The target is a 26S proteasome non-ATPase regulatory subunit 10-like protein from Clupeocephala, possibly a single domain of it: MEGTVSNVEVCNYAFTGQLDKLRQCILSDKTLAFKTDQDHRTALHWACSAGHTDIVEFLLDLGVEVNLQDDVLSFLFIFAN

The starting binder is an antibody Fv with a heavy and a light chain: VH: QVQLVQSGAEVKKPGSSVKVSCKASGGSSSSYAISWVRQAPGQGLEWMGWIITFLGETNYAQKFQGRVIITADESSNTAYMELNSLKSEDTAVYYCAKRGIFIEEGGGYYYLRVLGIWGQGTMVTVSS VL: DIVLTQTPLSLPVSLGDQASISCRSSQSLLDDLLGTSLHWYLQKPGQSPKLLIYKVSNRFSGVPDRFSGSGSGTDFTLKISRVEAEDLGVYFCSQGDKNFRFTFGAGTKLELK

The predicted pose of the binder on its target:
């Protein structure tokens, strides 16, 4: 279930709304913005799930894509919220 | 709301370079994805390229590859467009615009892949 | 790259006329994820372009309902049911791909006869 420690921290920052910490992680390794967990979820999913629109916009501006096959809930939140 | 304010008009000689600035302010975004678009007098719009200011990552239109350099100073929220080896055909208004905008509609937020927020434009005149 | 061809390039009108502007793309703009990313901008004299219609037919905030967009695939149309003085200017169709590479039509100048 868990990815790497870095992946866990990035998803946690996205879920808990810690944009500054998320920025620092991605500055050190930009691939962390695109890494998925075992369910094909990225930090974008967790930011959407928790309603952190500043983090959602940040990740979308970086080019992170919504995965319609695996992230229906995250996609619906963007449209619903 | 994000606002984009550009540097002032410039008059340049052929063969020289110009560097136009675009400062973003008023938003809460931690990053700005800035596109540059130009418009020659009486002509249409030409997309030149973009930068993700946070990462310094760029993408250039093929027509301008090798002549345009887009940079940013993330600490000042300012993007720059430098165009080298100027010719009279480069006389134009140069715009910066934020690529990608959120809109609120029907109780939800949508991210549109458009140029939704534009700077005021910078006239660059290239004449001998 | 995708080429957008607008017709006409100049459209003289009287106030109150209907106006119709065509945009044709060199290839289909349909994307399974993004939908059809064909947009319209209006540039009034002395101003920067402003978004008017997004994704073929959706009016941007504050755009009057006399503006309507339609089309699919490669053929798109912007219509103004009753032209007002504030509608004068240059209309551009535009597309943006998933990599945010943008192209524009040449523009249609809507001007008084």
């Amino acid at each position: 279930m868990e990815g790497t420690v870095s992946n866990v921290e990035v998803c946690n920052y996205a879920f808990t709304g810690q944009l500054d910490k998320l920025r620092q992680c991605i500055l050190s390794d930009k691939t962390l913005a695109f890494k998925t967990d075992q369910d094909h979820r990225t930090a974008l999913h967790w930011a959407c799930s928790a309603g952190h629109t500043d983090i959602v916009e940040f990740l979308l501006d970086l080019g992170v894509e919504v995965n319609l096959q695996d992230d229906v809930l995250s996609f619906l939140f963007i449209f619903a919220n | 709301q994000v606002q984009l304010v550009q540097s002032g008009a410039e008059v340049k000689k052929p063969g020289s370079s110009v560097k136009v600035s675009c400062k973003a302010s008023g938003g809460s975004s931690s990053s700005y994805a800035i596109s540059w678009v130009r418009q020659a007098p009486g002509q249409g719009l030409e997309w030149m390229g973009w930068i993700i200011t946070f990462l310094g990552e760029t993408n250039y239109a093929q027509k301008f590859q090798g002549r345009v350099i887009i940079t940013a100073d993330e600490s000042s929220n300012t993007a720059y467009m430098e165009l080298n080896s100027l010719k009279s055909e480069d006389t134009a208004v140069y715009y910066c615009a934020k690529r990608g905008i959120f809109i609120e509609e029907g109780g939800g937020y949508y991210y549109l892949r458009v140029l939704g927020i534009w700077g005021q434009g910078t006239m660059v005149t290239v004449s001998s | 790259d995708i080429v957008l061809t607008q017709t006409p390039l100049s459209l003289p009108v009287s106030l109150g006329d209907q106006a119709s502007i065509s945009c044709r793309s060199s290839q289909s703009l349909l994307d399974d994820l993004l939908g059809t990313s064909l947009h319209w901008y209006l540039q009034k004299p002395g101003q920067s372009p402003k978004l008017l219609i997004y994704k073929v037919s959706n009016r941007f905030s504050g755009v009057p309902d006399r503006f309507s967009g339609s089309g699919s695939g490669t053929d798109f149309t912007l219509k103004i049911s009753r032209v007002e003085a504030e509608d004068l200017g240059v209309y551009f169709c535009s597309q943006g791909d998933k990599n945010f590479r943008f192209t524009f039509g040449a523009g249609t100048k809507l001007e008084l006869k």

Residues are numbered sequentially along each chain, with no antibody numbering scheme. The site on the target includes helical residues such as R23, L27, K30, T53, E57, F58, D61 and L62, along with loop residues around E65 and F77. All complexes here are models, and all binding outcomes are predictions drawn from them.

## Mutant 1: CDR-H3

Should we expect heavy E105I and Y109W to boost binding over the starting design?

Yes, a boost is predicted. The start has no reliable placement on the target, but the mutant settles with heavy W109 against target T53, F75 and F79. Heavy I105 makes no lasting contact. A broad indole ring plausibly suits this aromatic patch, though the two replacements are not tested separately. This mutant becomes the current lead.

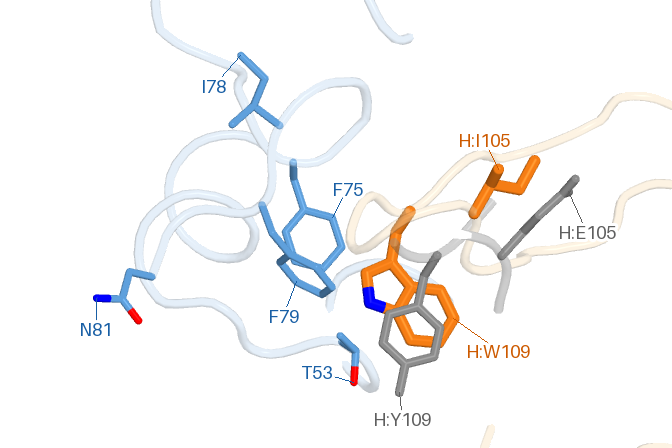
Heavy Y109W and E105I near target T53, F75 and F79, with old side chains gray, new ones orange and target residues blue. Each close-up shows one of several predicted models, with close polar atoms joined by dashes; a bond that most other predictions lack is treated as absent in the text.

## Mutant 2: CDR-H1 and CDR-H3

Does the mutant with heavy S31L and W109K show enhanced affinity over the current lead?

No, predicted affinity is diminished. Heavy K109 keeps target F75 but gives up T53 and F79, while heavy L31 loses the serine's contact with target F58. The binder shifts, and heavy Y111 leaves target D61. A slender, charged lysine probably cannot cover the surface that tryptophan does.

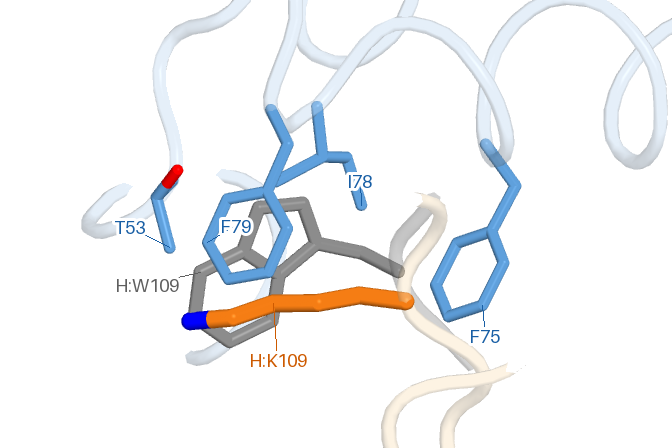
Heavy W109K beside target T53, F75, I78 and F79.

## Mutant 3: CDR-H2

How should heavy F54T with L55D rank against the current lead?

Far below it, by prediction. In the lead, heavy F54 nestles among target R23, I26, L27, F58 and L62. Heavy L55 rests against target K30 and L62, its backbone hydrogen-bonded to K30. The mutant cannot be placed with confidence, likely because small polar side chains leave this greasy patch uncovered.

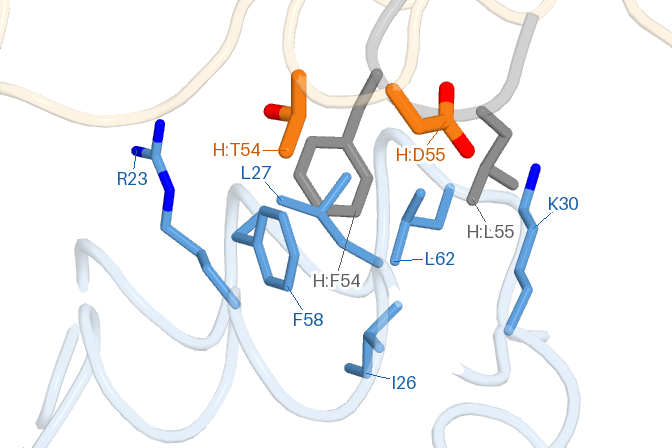
Heavy F54T and L55D with target R23, I26, L27, K30, F58 and L62.

## Mutant 4: three loops

How do heavy F54Y, heavy Y111R and light L33A affect the binder?

The mutant probably underperforms the lead by a wide margin, and its position becomes uncertain. Tyrosine adds a hydroxyl where heavy F54 meets mostly nonpolar neighbors. Arginine replaces heavy Y111, which lies against target L60 and D61 and hydrogen-bonds to D61. Either could be costly, whereas light L33 only grazes target N67 and L68.

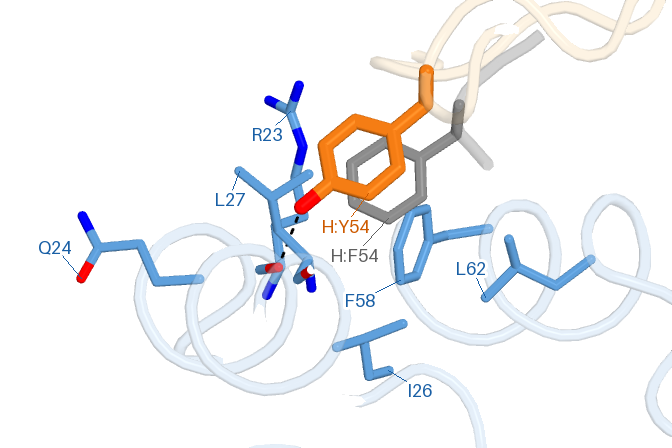
Heavy F54Y among target R23, I26, L27, F58 and L62.

## Mutant 5: CDR-H1 and CDR-H3

Is it true that heavy S30Q and R99T would impair recognition of the target?

True, recognition is predicted to suffer, and no dependable binding mode emerges. In the lead, heavy S30 hydrogen-bonds to target R23 through both backbone and side chain, and heavy R99 bonds to the backbone of target D61. Threonine may be too short to take over from arginine, but the blame cannot be divided.

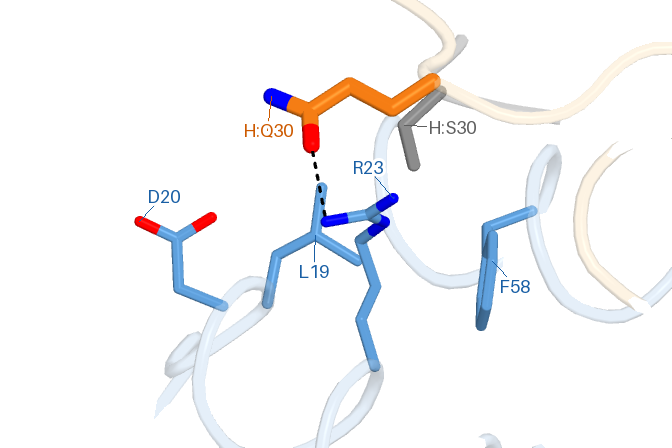
Heavy S30Q near target L19, D20, R23 and F58.

## Mutant 6: CDR-H1 and CDR-H3

Should we expect heavy S30N and G107P to boost binding?

No, expect about the same binding. Heavy N30 merely brushes target R23, and heavy P107 loses the glycine's faint contact with target F79. Target K30 trades its bond to the heavy L55 backbone for a salt bridge with heavy E57. The hydrogen bonds of heavy S30 therefore seem dispensable, at least here. The lead is unchanged.

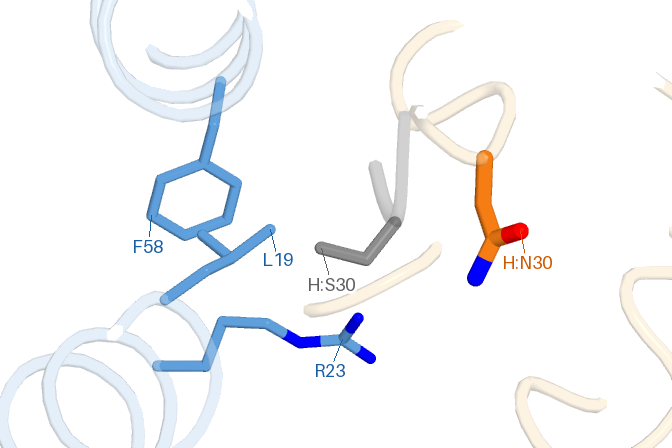
Heavy S30N near target L19, R23 and F58.

## Mutant 7: CDR-H2 and CDR-H3

Do heavy L55R, G108L and Y111V enhance affinity over the current lead?

No, predicted affinity is sharply diminished, with no credible docking. Heavy R55 would bring a positive charge beside target K30, and heavy V111 cannot offer tyrosine's hydrogen bond to target D61. Heavy G108 only skims target F77, but a leucine there could restrict the loop. Any of these might contribute.

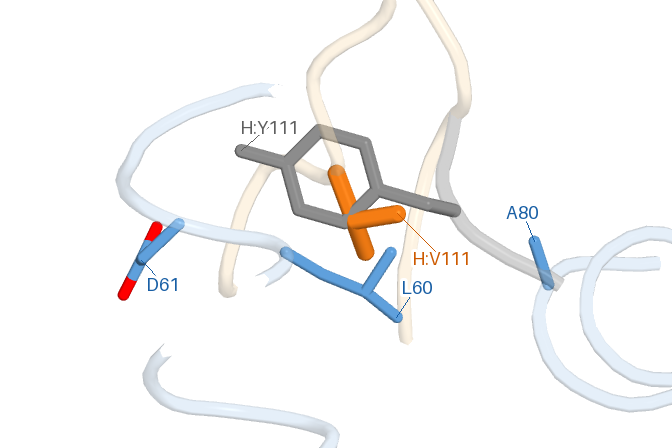
Heavy Y111V with target L60, D61 and A80.

## Mutant 8: CDR-H1

Where should heavy S28T with S29F rank against the current lead?

The prediction puts it far below, without a trustworthy placement. In the lead, heavy S29 sits against target E57, which heavy S28 just reaches. A bulky phenyl ring may not fit beside that acidic side chain, although such modest contacts do not fully explain so large a loss.

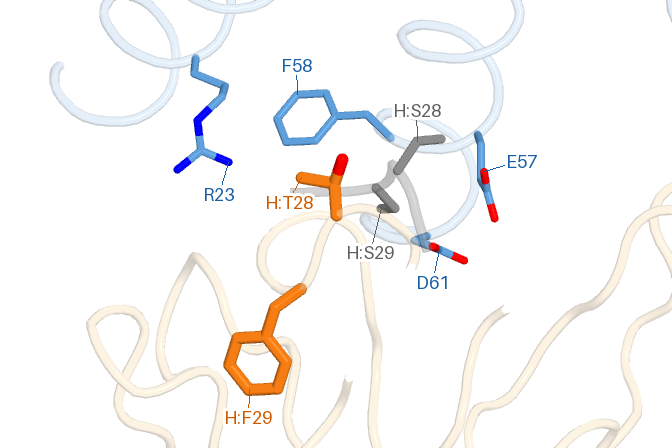
Heavy S28T and S29F, laid onto the earlier design's pose, near target R23, E57, F58 and D61.

## Mutant 9: CDR-H2 and CDR-H3

What do heavy L55D and F102D do to this binder?

It probably underperforms the lead. Heavy F102 covers target T53, V56, E57, L60 and F75, whereas D102 holds none of them, perhaps repelled by target E57. The binder moves, and heavy D55 and E57 both form salt bridges with target K30. These charge pairs apparently do not repay the lost nonpolar contact.

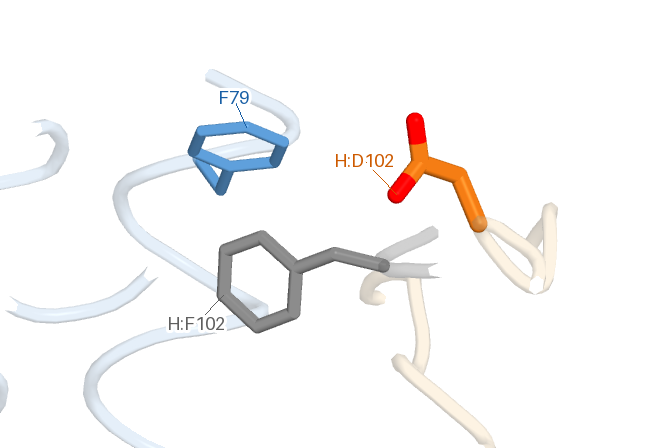
Heavy F102D with target F79, the old binder laid onto the new pose.

## Mutant 10: CDR-H2 and CDR-H3

Would heavy L55Q and E104L impair recognition?

Yes, severe impairment is predicted, and the model finds no convincing complex. Heavy E104 has no stable contact to lose, so suspicion falls on heavy Q55, which puts a polar amide where leucine meets target K30 and L62. An effect of heavy L104 on loop shape remains possible.

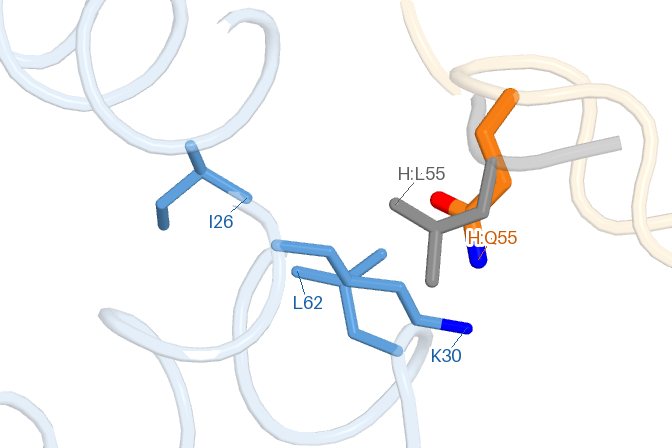
Heavy L55Q beside target I26, K30 and L62.

## Mutant 11: CDR-H3

Should we expect a boost in binding from heavy Y110F and Y111N?

No, expect a decline. The binder repositions, and heavy residue 110 moves from target L76 and F77 to V66 and L68. Heavy N111 still touches target L60 and bonds to its backbone, but gives up target D61. Heavy S28 and S29 gain hydrogen bonds, which seem not to offset this loss and the slip of heavy W109 off target F75.

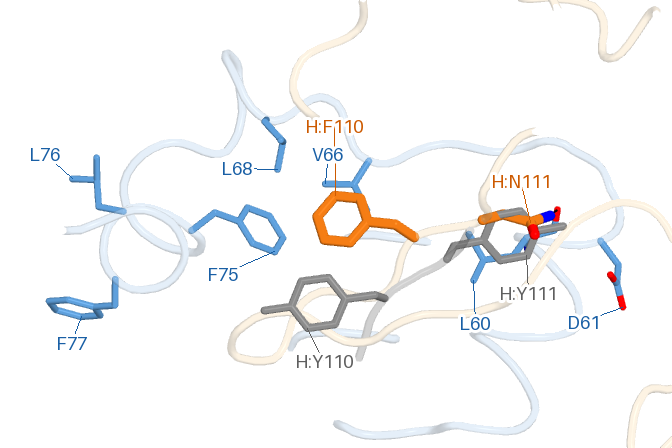
Heavy Y110F and Y111N with target L60, D61, V66, L68, L76 and F77.

## Mutant 12: CDR-H3 and CDR-L1

Does the mutant with heavy F102L and light L33N show enhanced affinity?

Yes, predicted affinity is enhanced. Heavy L102 retains target T53, V56 and E57 while releasing L60 and F75. Light N33 grazes target E65 instead of N67 and L68. Elsewhere, heavy S31 hydrogen-bonds to target R23, heavy A33 meets target D61, and heavy E57 pairs with target K30. A smaller hydrophobe may let the other loops seat better. Both replacements enter the current lead.

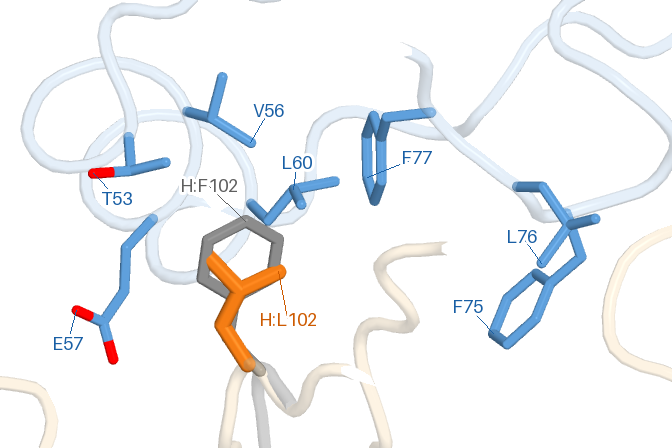
Heavy F102L with target T53, V56, E57, L60 and F75.

## Mutant 13: CDR-H3

How should heavy L102A with Y110L rank against the current lead?

Below it, according to the prediction. Heavy A102 no longer reaches target T53, V56 or E57, and heavy L110 exchanges the tyrosine's contact with target F75 for a glancing one with F77. The salt bridge from heavy K98 to target E57 also disappears. Alanine appears to shrink heavy position 102 too far.

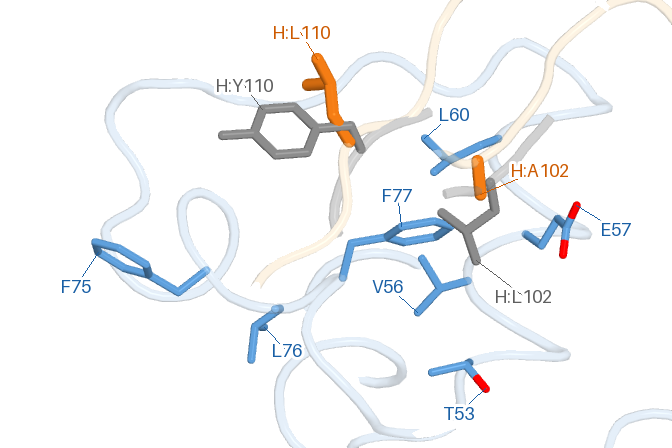
Heavy L102A and Y110L near target T53, V56, E57, F75 and F77.

## Mutant 14: CDR-H2 and CDR-H3

How does the binder fare with heavy E57Y and R113K?

It probably falls short of the lead. Heavy Y57 still lies against target K30, but a neutral ring cannot form the glutamate's salt bridge. Heavy K113 loses the arginine's marginal contact with target G63, V64 and E65. The missing charge pair is the likelier cause.

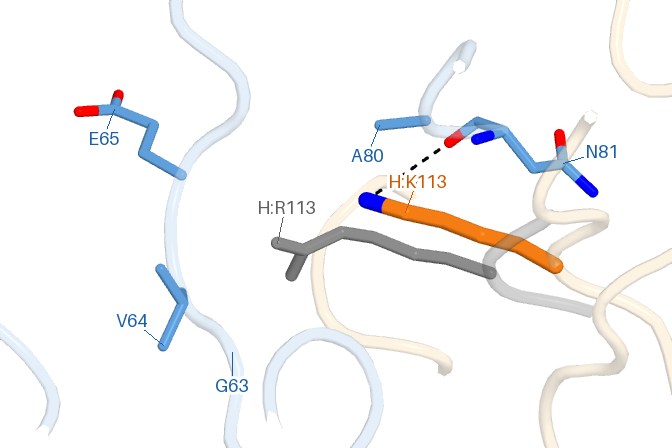
Heavy R113K near target G63, V64 and E65.

## Mutant 15: CDR-H1 and CDR-H3

Is it true that heavy A33G and Y110E would impair recognition?

Not true; recognition is predicted to improve. Heavy G33 loses the alanine's contact with target D61, and heavy E110 leaves target F75 to skim L76, F77 and F79. Heavy I105 gains target F77, while heavy S31 loses its bond to target R23. These contacts do not readily explain the improvement. Both replacements are carried into the current lead.

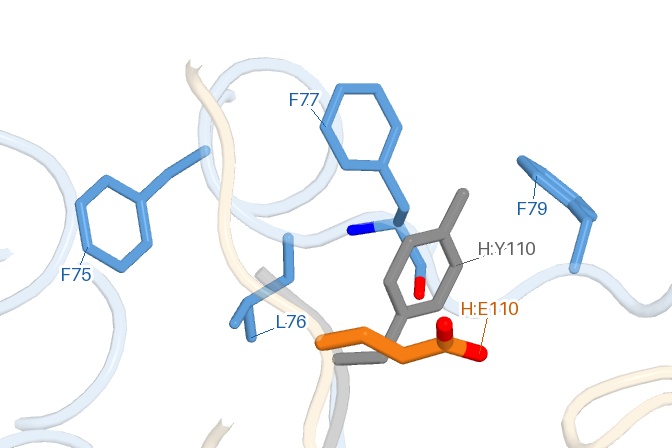
Heavy Y110E with target F75, L76, F77 and F79.

## Mutant 16: three loops

Should we expect heavy L55G, heavy I105Y and light T36H to boost binding?

No, a decline is expected. Heavy G55 lets go of target K30 and L62, heavy Y105 loses the isoleucine's contact with target F77, and the binder shifts. Light position 36 stays out of contact with either side chain. The loss of two aliphatic contacts is a plausible cause.

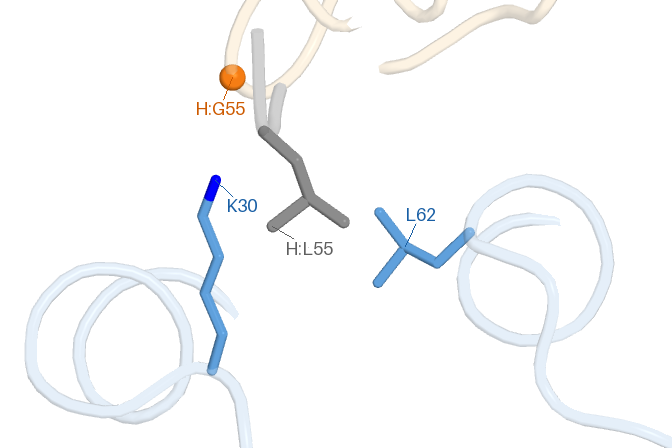
Heavy L55G beside target K30 and L62.

## Mutant 17: three loops

Do heavy S31D, light L30Y and light G96A enhance affinity over the current lead?

Yes, affinity is predicted to rise. Heavy S31 only brushes target D61, but D31 forms a salt bridge with target R23 and lies against F58. As the binder reseats, target D61 gains a bond to the heavy G33 backbone and swaps heavy K98 for R99 as its salt-bridge partner. Heavy W109 also reaches target C48. Neither light position contacts the target before or after, so the aspartate is the likeliest contributor, though it is not tested alone. All three replacements are kept.

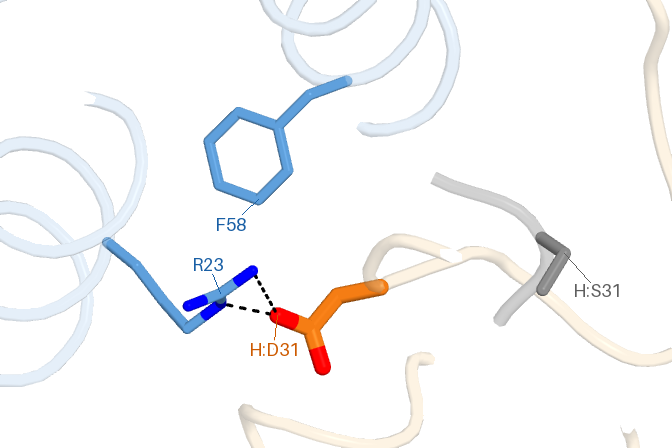
Heavy S31D with target R23 and F58, the old binder laid onto the new pose.

## What the predictions favor

Mutant 17 is the best design overall, with a confidently modelled interface and predicted binding far better than the start. It carries heavy S31D, A33G, F102L, E105I, Y109W and Y110E, plus light L30Y, L33N and G96A.

Its sequence is: VH: QVQLVQSGAEVKKPGSSVKVSCKASGGSSSDYGISWVRQAPGQGLEWMGWIITFLGETNYAQKFQGRVIITADESSNTAYMELNSLKSEDTAVYYCAKRGILIEIGGGWEYLRVLGIWGQGTMVTVSS VL: DIVLTQTPLSLPVSLGDQASISCRSSQSLYDDNLGTSLHWYLQKPGQSPKLLIYKVSNRFSGVPDRFSGSGSGTDFTLKISRVEAEDLGVYFCSQADKNFRFTFGAGTKLELK

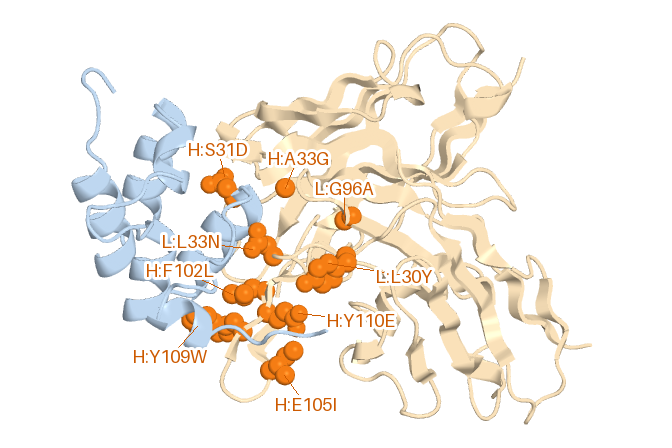
The whole final complex, with the target pale blue, the binder pale orange and side chains that differ from the start as orange spheres.

The predictions favor hydrophobic anchors on three patches. Heavy F54 and L55 cover the surface around target I26, L27, F58 and L62. A medium-sized hydrophobe at heavy 102 meets target V56 and E57. The large ring of heavy W109 lies against target C48, T53, L76 and F77, its backbone bonded to those of L76 and I78.

Around these anchors, the models favor complementary charges. Heavy D31 and E74 pair with target R23, heavy E57 with target K30, and heavy K98 with target E57. Target D61 takes a salt bridge from heavy R99 and a hydrogen bond from heavy Y111, while light N33 and K98 engage target E65.

Because replacements always come in groups, individual effects remain inferences. Even so, the predictions argue against polar substitutes at heavy 54, charged, polar or absent side chains at heavy 55, and alanine or aspartate at heavy 102. They also discourage bulk at heavy 29, lysine at heavy 109, and giving up heavy E57, R99 or Y111.